# Side-chain replacements in a minibinder against a HigA family antidote protein

The target was a bacterial HigA family addiction module antidote protein.

Target sequence: MRQLQTVTGDNQHARRKDTPVHPGEILLEDFMKPLGITQYRLAKELHVYPRRVNEIVHGKRAITADTALRLARFLGTSPEVWMNLQAHYDLEVARDSVELQIREEVTPYSV

Starting binder sequence: MTEEERQKRKQELLDRAIFLAAQLRRLGPEAFEGLTIEELEEMIDVINERENKGAFAKMKKALEEALRRKEAEEAAQ

Predicted complex (target, then binder):
């Protein structure tokens, strides 16, 4: 009962160029884990409900400007870096799903 | 360049380093392919100047590894 989803049965996990990275993954893997900061502690330090942190790190919630300002204060980043990571993620997702349709539907302004 | 412009440039370099660390997760070492040794050194320097540089330790390590890789490539030519 096997199906051959790939020719060799492998997938190049280390080469997922088009897999968008949610900024919550960056928060979890590049800040929280290396610093030993739990989701509970981060929520306390940011003065937000733990559900907000949980949903962000699981990619279920966008980083808003409010969250970006809190993260910047606590971690010593700019707030802009979080907003830019979110915008980049949103564009990557949209490119993967709708870019061809948009090219068919929307005509460039001629200048 | 004013001190305000200098601080803005330093923040832009830190933001770029954070963005590249995110890309490393997606692309592996290819995330650093378009960077020069000088650019990598600048990013490492900006991190080292911060009082909270420990918050960026993982990113600094990734930048240092990329720097060593490019230095080895240059030495092999």
């Amino acid at each position: 009962m096997r199906q051959l989803q790939t020719v060799t049965g492998d997938n190049q996990h280390a080469r997922r160029k088009d897999t968008p990275v949610h900024p919550g993954e960056i928060l979890l893997e590049d800040f929280m884990k290396p610093l030993g900061i739990t989701q509970y502690r981060l929520a306390k330090e940011l003065h937000v409900y733990p559900r907000r942190v949980n949903e962000i790190v699981h990619g279920k919630r966008a980083i808003t400007a409010d969250t970006a300002l809190r993260l910047a204060r606590f971690l010593g980043t700019s707030p802009e870096v979080w907003m830019n990571l979110q915008a980049h993620y949103d564009l990557e997702v949209a490119r993967d799903s709708v870019e061809l349709q948009i090219r068919e539907e929307v005509t460039p302004y001629s200048v | 360049m004013t001190e305000e412009e200098r601080q803005k440039r330093k923040q832009e370099l830190l933001d770029r380093a954070i963005f590249l660390a995110a890309q490393l997760r997606r692309l592996g070492p290819e995330a650093f392919e378009g960077l020069t040794i000088e650019e990598l050194e600048e990013m490492i320097d900006v991190i080292n100047e911060r009082e909270n540089k420990g918050a960026f330790a993982k990113m600094k390590k990734a930048l240092e590894e990329a720097l060593r890789r490019k230095e080895a490539e240059e030495a092999a030519q």

All structures and outcomes described here were computed, and none was confirmed by experiment.

## Asp15Met/Gln23Met/Lys58Leu

In the starting binder, Asp15 of helix 1 hydrogen-bonded to target Ser78 and lay against Val81, while Gln23 grazed target His88. Lys58 of helix 4 hydrogen-bonded to the target's Glu29 backbone, formed a salt bridge with Asp30 and touched Pro34. In silico, the triple mutant's affinity fell far below that of the starting design. It could not be placed reliably on the target. Losing polar bonds on two helices may have been responsible, but the replacements were not tested separately.

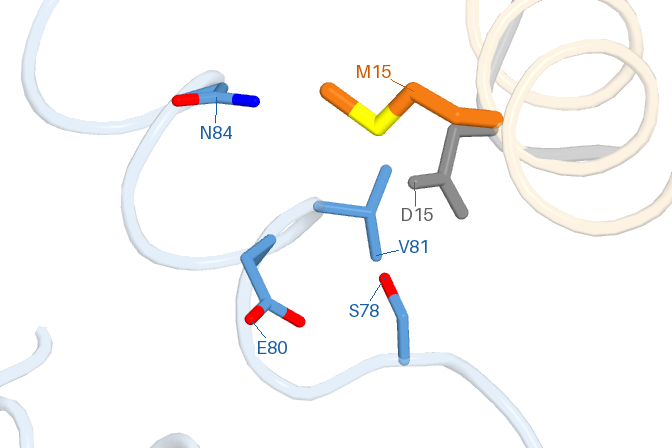
Asp15Met overlaid on the earlier pose, with the old side chain in gray, the new one in orange and target Ser78, Glu80, Val81 and Asn84 in blue. Only one of the repeated predictions is pictured each time, with dashes for its possible hydrogen bonds; a bond that most other predictions lack is treated as absent in the text.

## Gln23Asn

This replacement shortened binder Gln23, which only just reached target His88. The mutant was predicted to bind much like the starting design, which was retained. Asn23 made no consistent contact, suggesting that the original one had contributed little.

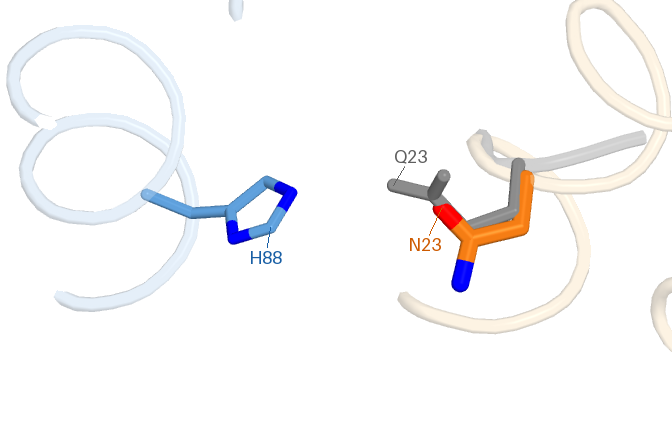
Gln23Asn beside target His88.

## Asp15Glu/Leu24Tyr/Ala55Met

Binder Asp15 engaged target Ser78 and Val81, Leu24 had no regular partner, and Ala55 of helix 4 lightly touched target Asp30, Phe31, Leu35 and Leu75. Modeling suggested that the mutant bound more loosely than the starting design. Its position on the target was uncertain. Glutamate may have been too long for the Ser78 hydrogen bond, or methionine may have crowded its neighbors.

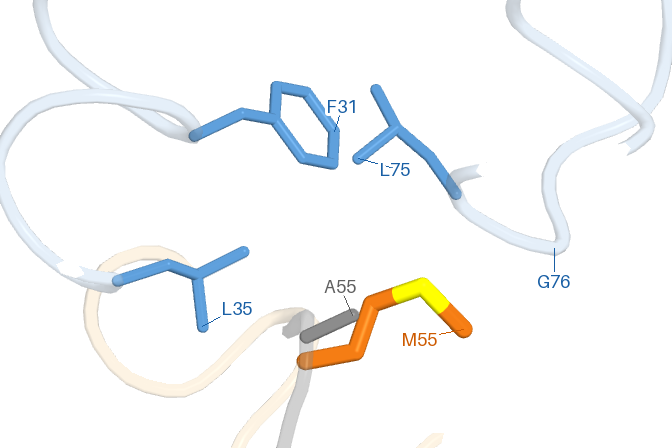
Ala55Met overlaid on the earlier pose, among target Phe31, Leu35, Leu75 and Gly76.

## Gln11His

Gln11, in binder helix 1, rested against target Ser78. Scoring the histidine mutant suggested essentially unchanged binding, and it was not carried forward. His11 leaned on the same serine, so either side chain apparently sufficed in this setting.

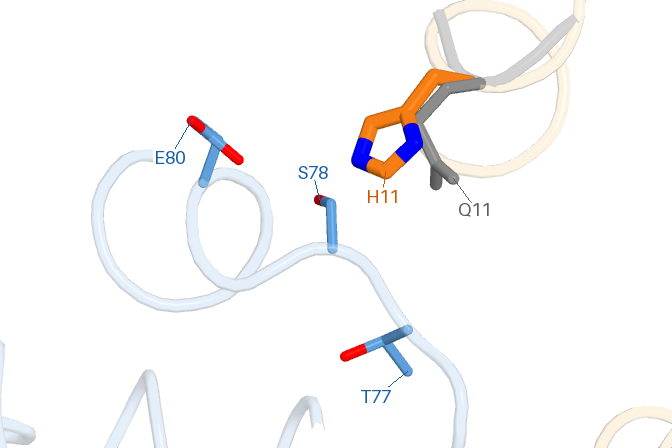
Gln11His near target Thr77, Ser78 and Glu80.

## Gln23Leu/Glu30Trp/Lys58Phe

Hydrophobic residues replaced binder Gln23, which skimmed target His88, Glu30 of helix 2, which had no stable contact, and Lys58, the partner of target Glu29, Asp30 and Pro34. The predicted outcome was a decline in binding from the starting design. No dependable arrangement of the complex emerged. Phenylalanine could supply neither of the lysine's polar bonds, a plausible cost, although the other replacements may have contributed.

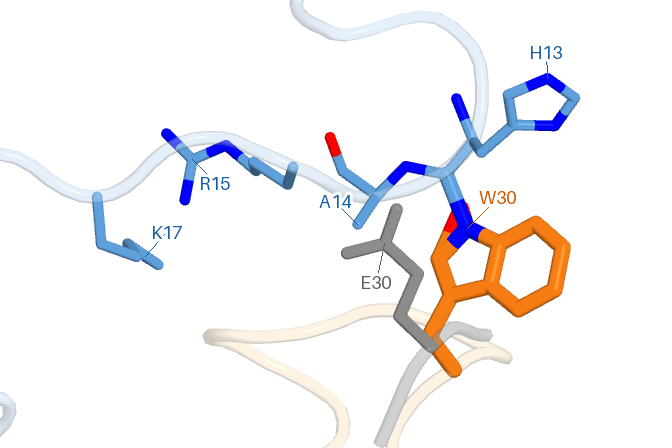
Glu30Trp with target His13, Ala14, Arg15 and Lys17.

## Leu27Arg

Leu27, at the end of binder helix 1, made glancing contact with target Ala14. The arginine mutant's computed affinity was on par with that of the starting design, which stayed in place. Arg27 brushed target Lys17, and binder Arg26 added packing against target Glu92. Position 27 seemed too peripheral for the new charge to matter much.

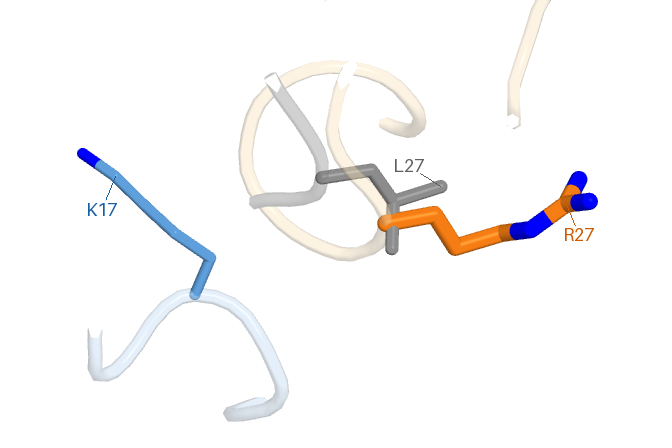
Leu27Arg beside target Lys17.

## Leu14Gly/Arg50Phe/Lys58Arg

Binder Leu14 grazed target Gly76, whose backbone hydrogen-bonded to Arg50 in a binder loop, while Lys58 engaged target Glu29, Asp30 and Pro34. With all three replaced, the binder was expected to bind worse than the starting design. The model was too uncertain to assign contacts. Glycine could have destabilized helix 1, phenylalanine lacked a side-chain hydrogen-bond donor, and arginine may have fitted differently from lysine.

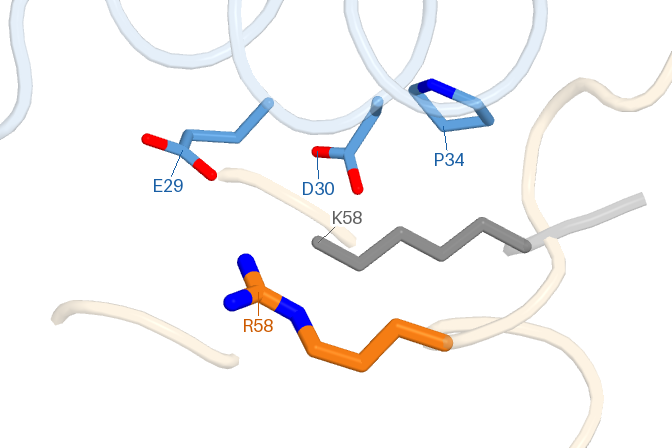
Lys58Arg with target Glu29, Asp30 and Pro34.

## Glu30Trp/Arg50Leu

Binder Glu30 had no consistent target partner, whereas Arg50 hydrogen-bonded to the backbone of target Gly76. The calculation indicated that the double replacement loosened binding relative to the starting design. It gave no trustworthy binding geometry. Both mutants lacking Arg50 had declined, hinting that its hydrogen bond mattered, but so had both mutants carrying Trp30, leaving the cause unresolved.

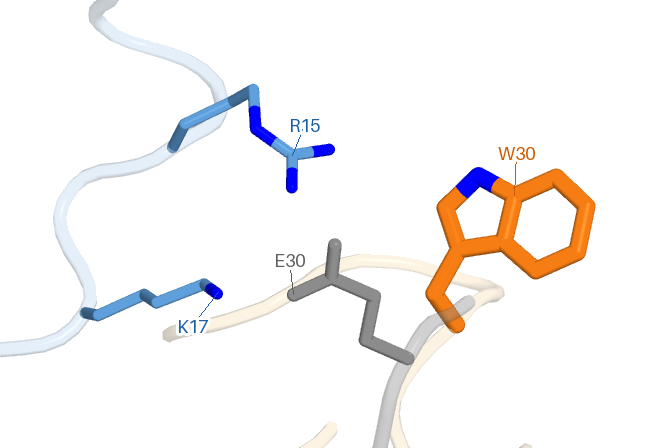
Glu30Trp overlaid on the earlier pose, near target Arg15 and Lys17.

## Ala55Ile

The methyl group of binder Ala55 lay just within reach of target Asp30, Phe31, Leu35 and Leu75. Scoring the isoleucine mutant suggested much poorer binding than for the starting design. The binder no longer had a well-defined placement, possibly because the branched side chain did not fit where helix 4 sat in this design.

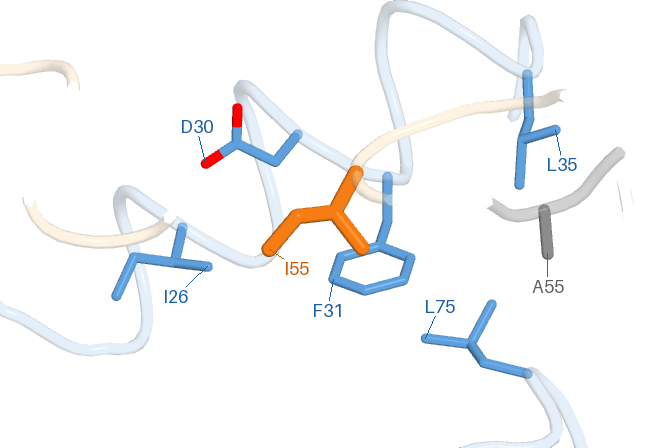
Ala55Ile overlaid on the earlier pose, among target Ile26, Asp30, Phe31, Leu35 and Leu75.

## Phe19His

Histidine replaced Phe19 of binder helix 1, which had rested on target Leu85 and His88. The computed result was no appreciable change in binding, and the starting design was kept. His19 touched both residues only faintly, implying that the phenyl ring's packing had added little.

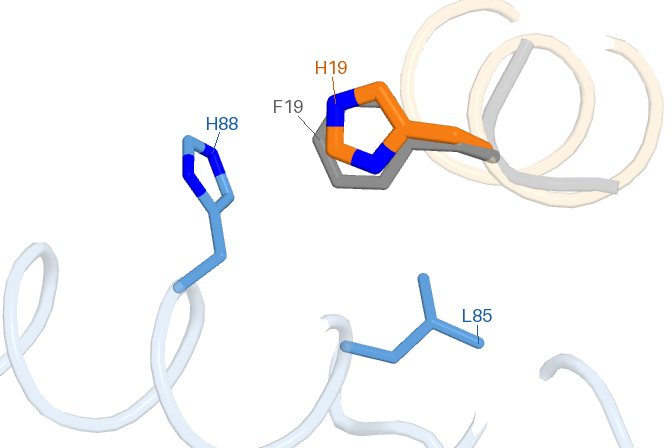
Phe19His beside target Leu85 and His88.

## Ala21Met

Ala21, in binder helix 1, scarcely reached target Asp30. In silico, the methionine mutant's affinity improved greatly over the starting design, and it became the best design so far. Met21 lay against Asp30. In addition, binder Ala22 reached target Val21, Arg25 gained a backbone hydrogen bond with target Arg15, and the main chains of binder Arg26 and target Asp18 became hydrogen-bonded. The long, flexible side chain probably filled unused space and helped seat the end of helix 1 against the target loop bearing those residues.

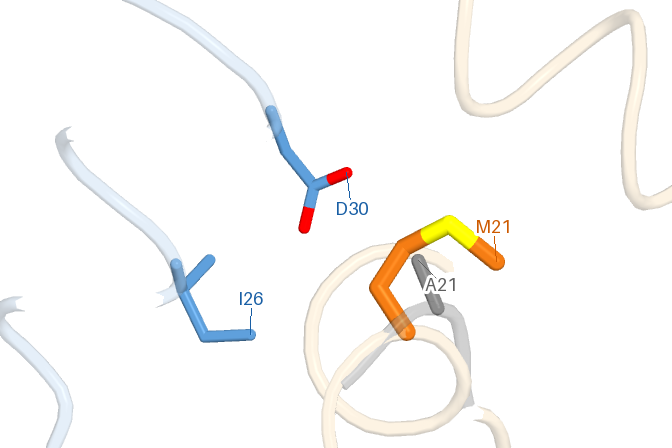
Ala21Met beside target Ile26 and Asp30.

## Phe19Glu/Ala22Ile/Gly28Lys

In the Met21 binder, Phe19 contacted target Leu85 and His88, Ala22 sat against target Val21 and Ile26, and the loop residue Gly28 grazed target Lys17. The triple mutant was predicted to bind far worse than the best design so far. No reliable complex was obtained. A carboxylate beside Leu85 and extra bulk at position 22 were both plausible causes.

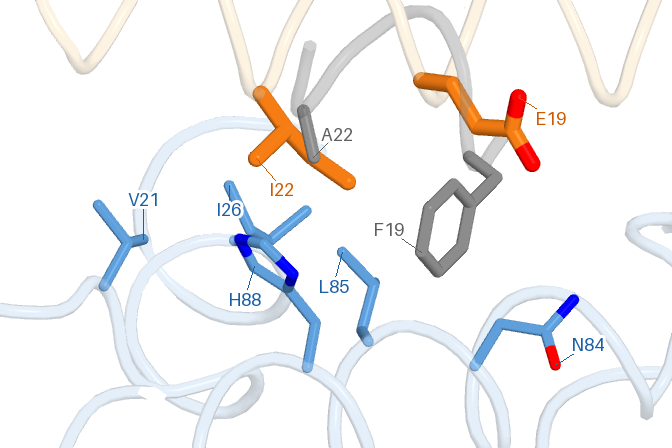
Ala22Ile and Phe19Glu with target Val21, Ile26, Asn84, Leu85 and His88.

## Asp15Leu

Binder Asp15, which hydrogen-bonded to target Ser78 and touched Val81, was exchanged for similarly shaped but nonpolar leucine. The modeled complex suggested much looser binding than for the best design so far. Leu15 contacted target Val81, Asn84 and Leu85, and the binder shifted. Its Ile18 left target Phe31 and Thr77 for Ile26, its Ala22 lost Ile26, and its Arg26 gained contact with target Arg16 and a salt bridge with Glu25. The Ser78 hydrogen bond therefore appeared to hold helix 1 in register, a role that added hydrophobic contact did not replace.

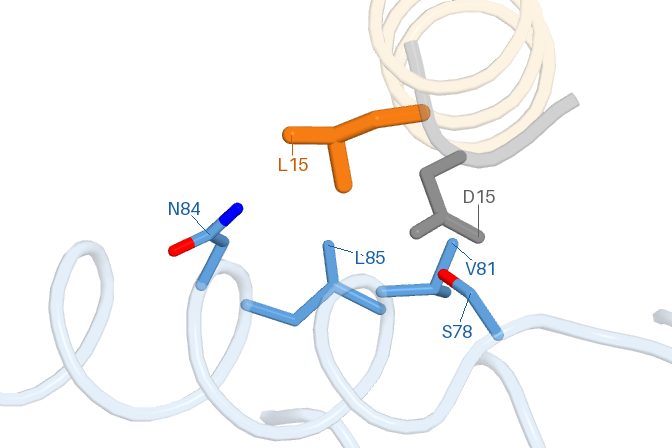
Asp15Leu among target Ser78, Val81, Asn84 and Leu85.

## Phe19Tyr/Ala22Pro/Asn52Met

Binder Phe19 lay on target Leu85 and His88, Ala22 met target Val21 and Ile26, and the loop residue Asn52 hydrogen-bonded to the target's Leu75 backbone. Scoring this mutant suggested far poorer binding than for the best design so far. Its contacts could not be established. Proline, which lacks the amide hydrogen used in helical bonding, may have distorted helix 1, although its effect was not isolated.

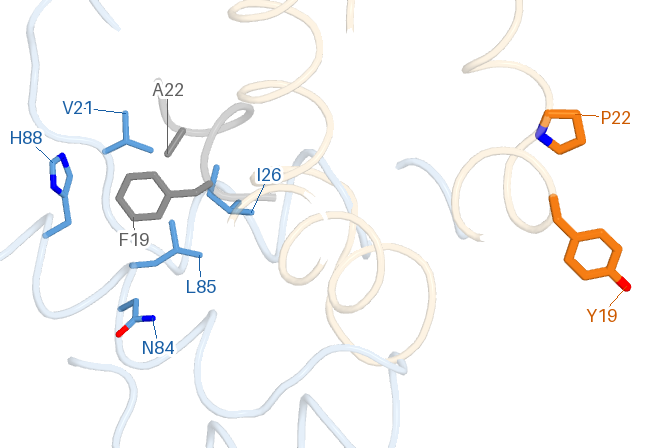
Ala22Pro and Phe19Tyr overlaid on the earlier pose, with target Val21, Ile26, Asn84, Leu85 and His88.

## Phe19Met/Leu27Tyr

These replacements removed binder Phe19, which contacted target Leu85 and His88, and Leu27, which by now shared a backbone hydrogen bond with target Lys17. The predicted outcome was an improvement in binding, and both joined Met21 in the best design so far.

Met19 spread over target Val81, Asn84 and Leu85, while Tyr27 merely brushed target Glu92. Binder Arg26 gained contacts with target Thr19 and Pro20 and a salt bridge with Asp96. The backbone bonds to target Arg15 and Asp18 were lost, as was binder Lys58's salt bridge with target Asp30. Methionine may have followed the target helix more closely than a rigid ring, but the gain could also have come from Tyr27 or the rearranged Arg26.

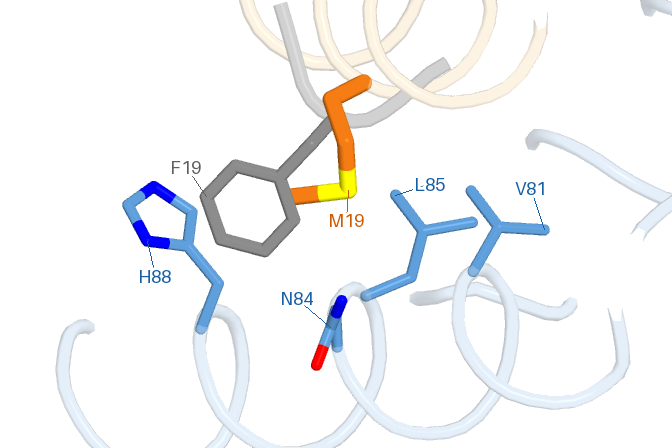
Phe19Met among target Val81, Asn84, Leu85 and His88.

## Gln11His/Lys58Arg

Binder Gln11 touched target Ser78, and Lys58 hydrogen-bonded to the target's Glu29 backbone while resting on Pro34. The mutant's computed affinity declined relative to the best design so far. His11 made no persistent contact. Arg58 kept Pro34 and formed a salt bridge with target Asp30, but lacked the bond to Glu29. Because Gln11His alone had been neutral, losing that bond was the likelier cause, although His11 had kept its Ser78 contact in the earlier test.

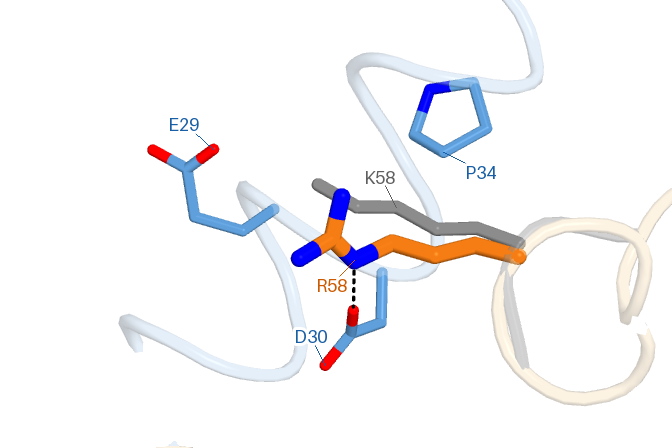
Lys58Arg beside target Glu29, Asp30 and Pro34.

## Ala22Tyr/Phe56Trp

Binder Ala22 sat against target Ile26, and Phe56 of helix 4 against target Phe31 and Thr77. With both enlarged, the binder was expected to bind far worse than the best design so far. Tyr22 reached target Val21, Leu85 and His88 instead of Ile26, and Trp56 retained only Thr77. Binder Gln23 lost a hydrogen bond to target His88, and Arg26 lost its links to target Pro20 and Asp96. One or both rings probably exceeded the available space.

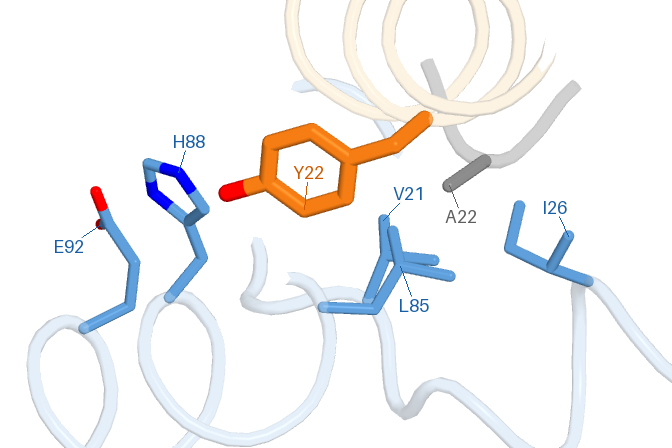
Ala22Tyr among target Val21, Ile26, Leu85, His88 and Glu92.

## Tyr27Arg/Ala55Ile/Ala62Ile

Binder Tyr27 skimmed target Glu92, Ala55 now rested on target Leu35, and Ala62 of helix 4 had no regular partner. The modeled complex suggested tighter binding than for the best design so far, and all three replacements were kept.

Ile55 nestled against target Phe31, Leu35 and Leu75, whereas Arg27 only grazed target Lys17 and Ile62 made no consistent contact. Binder Lys58 regained its salt bridge with target Asp30. The hydrogen bonds from binder Gln23 to target His88 and from Asn52 to target Leu75 disappeared, along with Arg25's contact with target Glu29.

Fuller coverage of the hydrophobic patch was a plausible explanation, yet Ala55Ile alone had been strongly unfavorable in the starting design. Any benefit presumably depended on the accompanying or previously retained replacements, and the contacts did not reveal which.

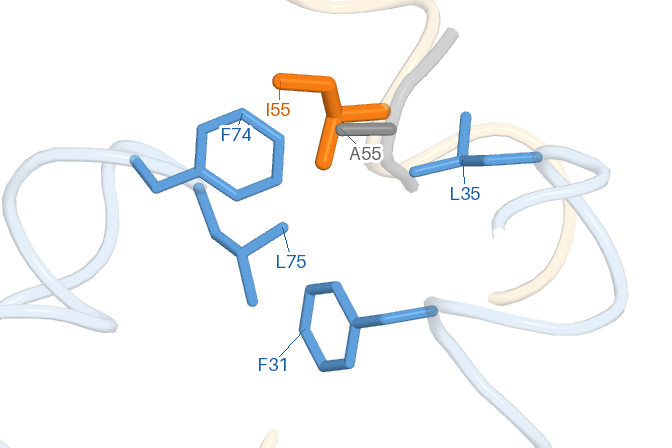
Ala55Ile among target Phe31, Leu35, Phe74 and Leu75.

## The final design and the target's preferences

The last mutant was the best overall, differing from the start by Phe19Met/Ala21Met/Leu27Arg/Ala55Ile/Ala62Ile. It was predicted to bind far better than the starting design, and its interface was modeled with confidence.

Final binder sequence: MTEEERQKRKQELLDRAIMLMAQLRRRGPEAFEGLTIEELEEMIDVINERENKGIFAKMKKILEEALRRKEAEEAAQ

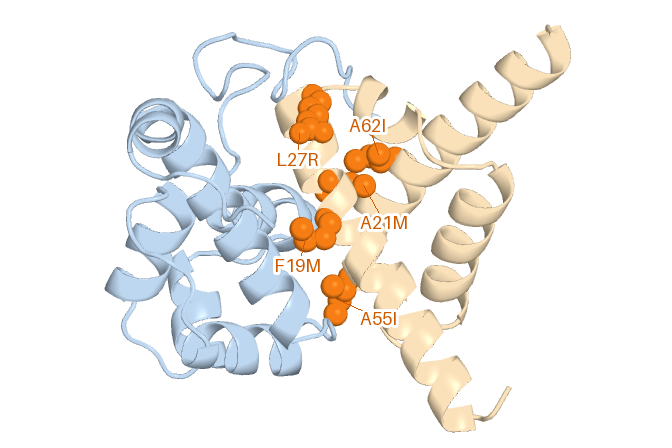
The final complex, with the target in pale blue, the binder in pale orange and side chains that differ from the start as orange spheres.

The predictions favored a hydrophobic center built from binder helices 1 and 4. Methionine at position 21, against target Asp30, gave the only gain traceable to a single replacement. Flexible Met19, along target Val81, Asn84, Leu85 and His88, and branched Ile55, on target Phe31, Leu35 and Leu75, were favored as parts of combinations. Binder Ile18 and Phe56 both covered target Phe31 and Thr77, and position 22 appeared to need a small residue against target Val21 and Ile26.

Around this center, the predictions favored keeping specific polar side chains: Asp15 for target Ser78, Lys58 for target Glu29 and Asp30 and, less certainly, Arg50 for the target's Gly76 backbone. Binder Arg25 paired with target Glu25 and Asp30, and Arg26 with target Glu92, suggesting that positive charge suited this acidic surface, although neither arginine was varied. Binder positions 11, 23 and 27 tolerated the single replacements tried.

The predictions argued against leucine at position 15 and against adding Ile55 alone to the starting design. Every mutant that replaced Asp15, Ala22, Arg50, Phe56 or Lys58 was also disfavored, though all but Asp15 were changed only in combination.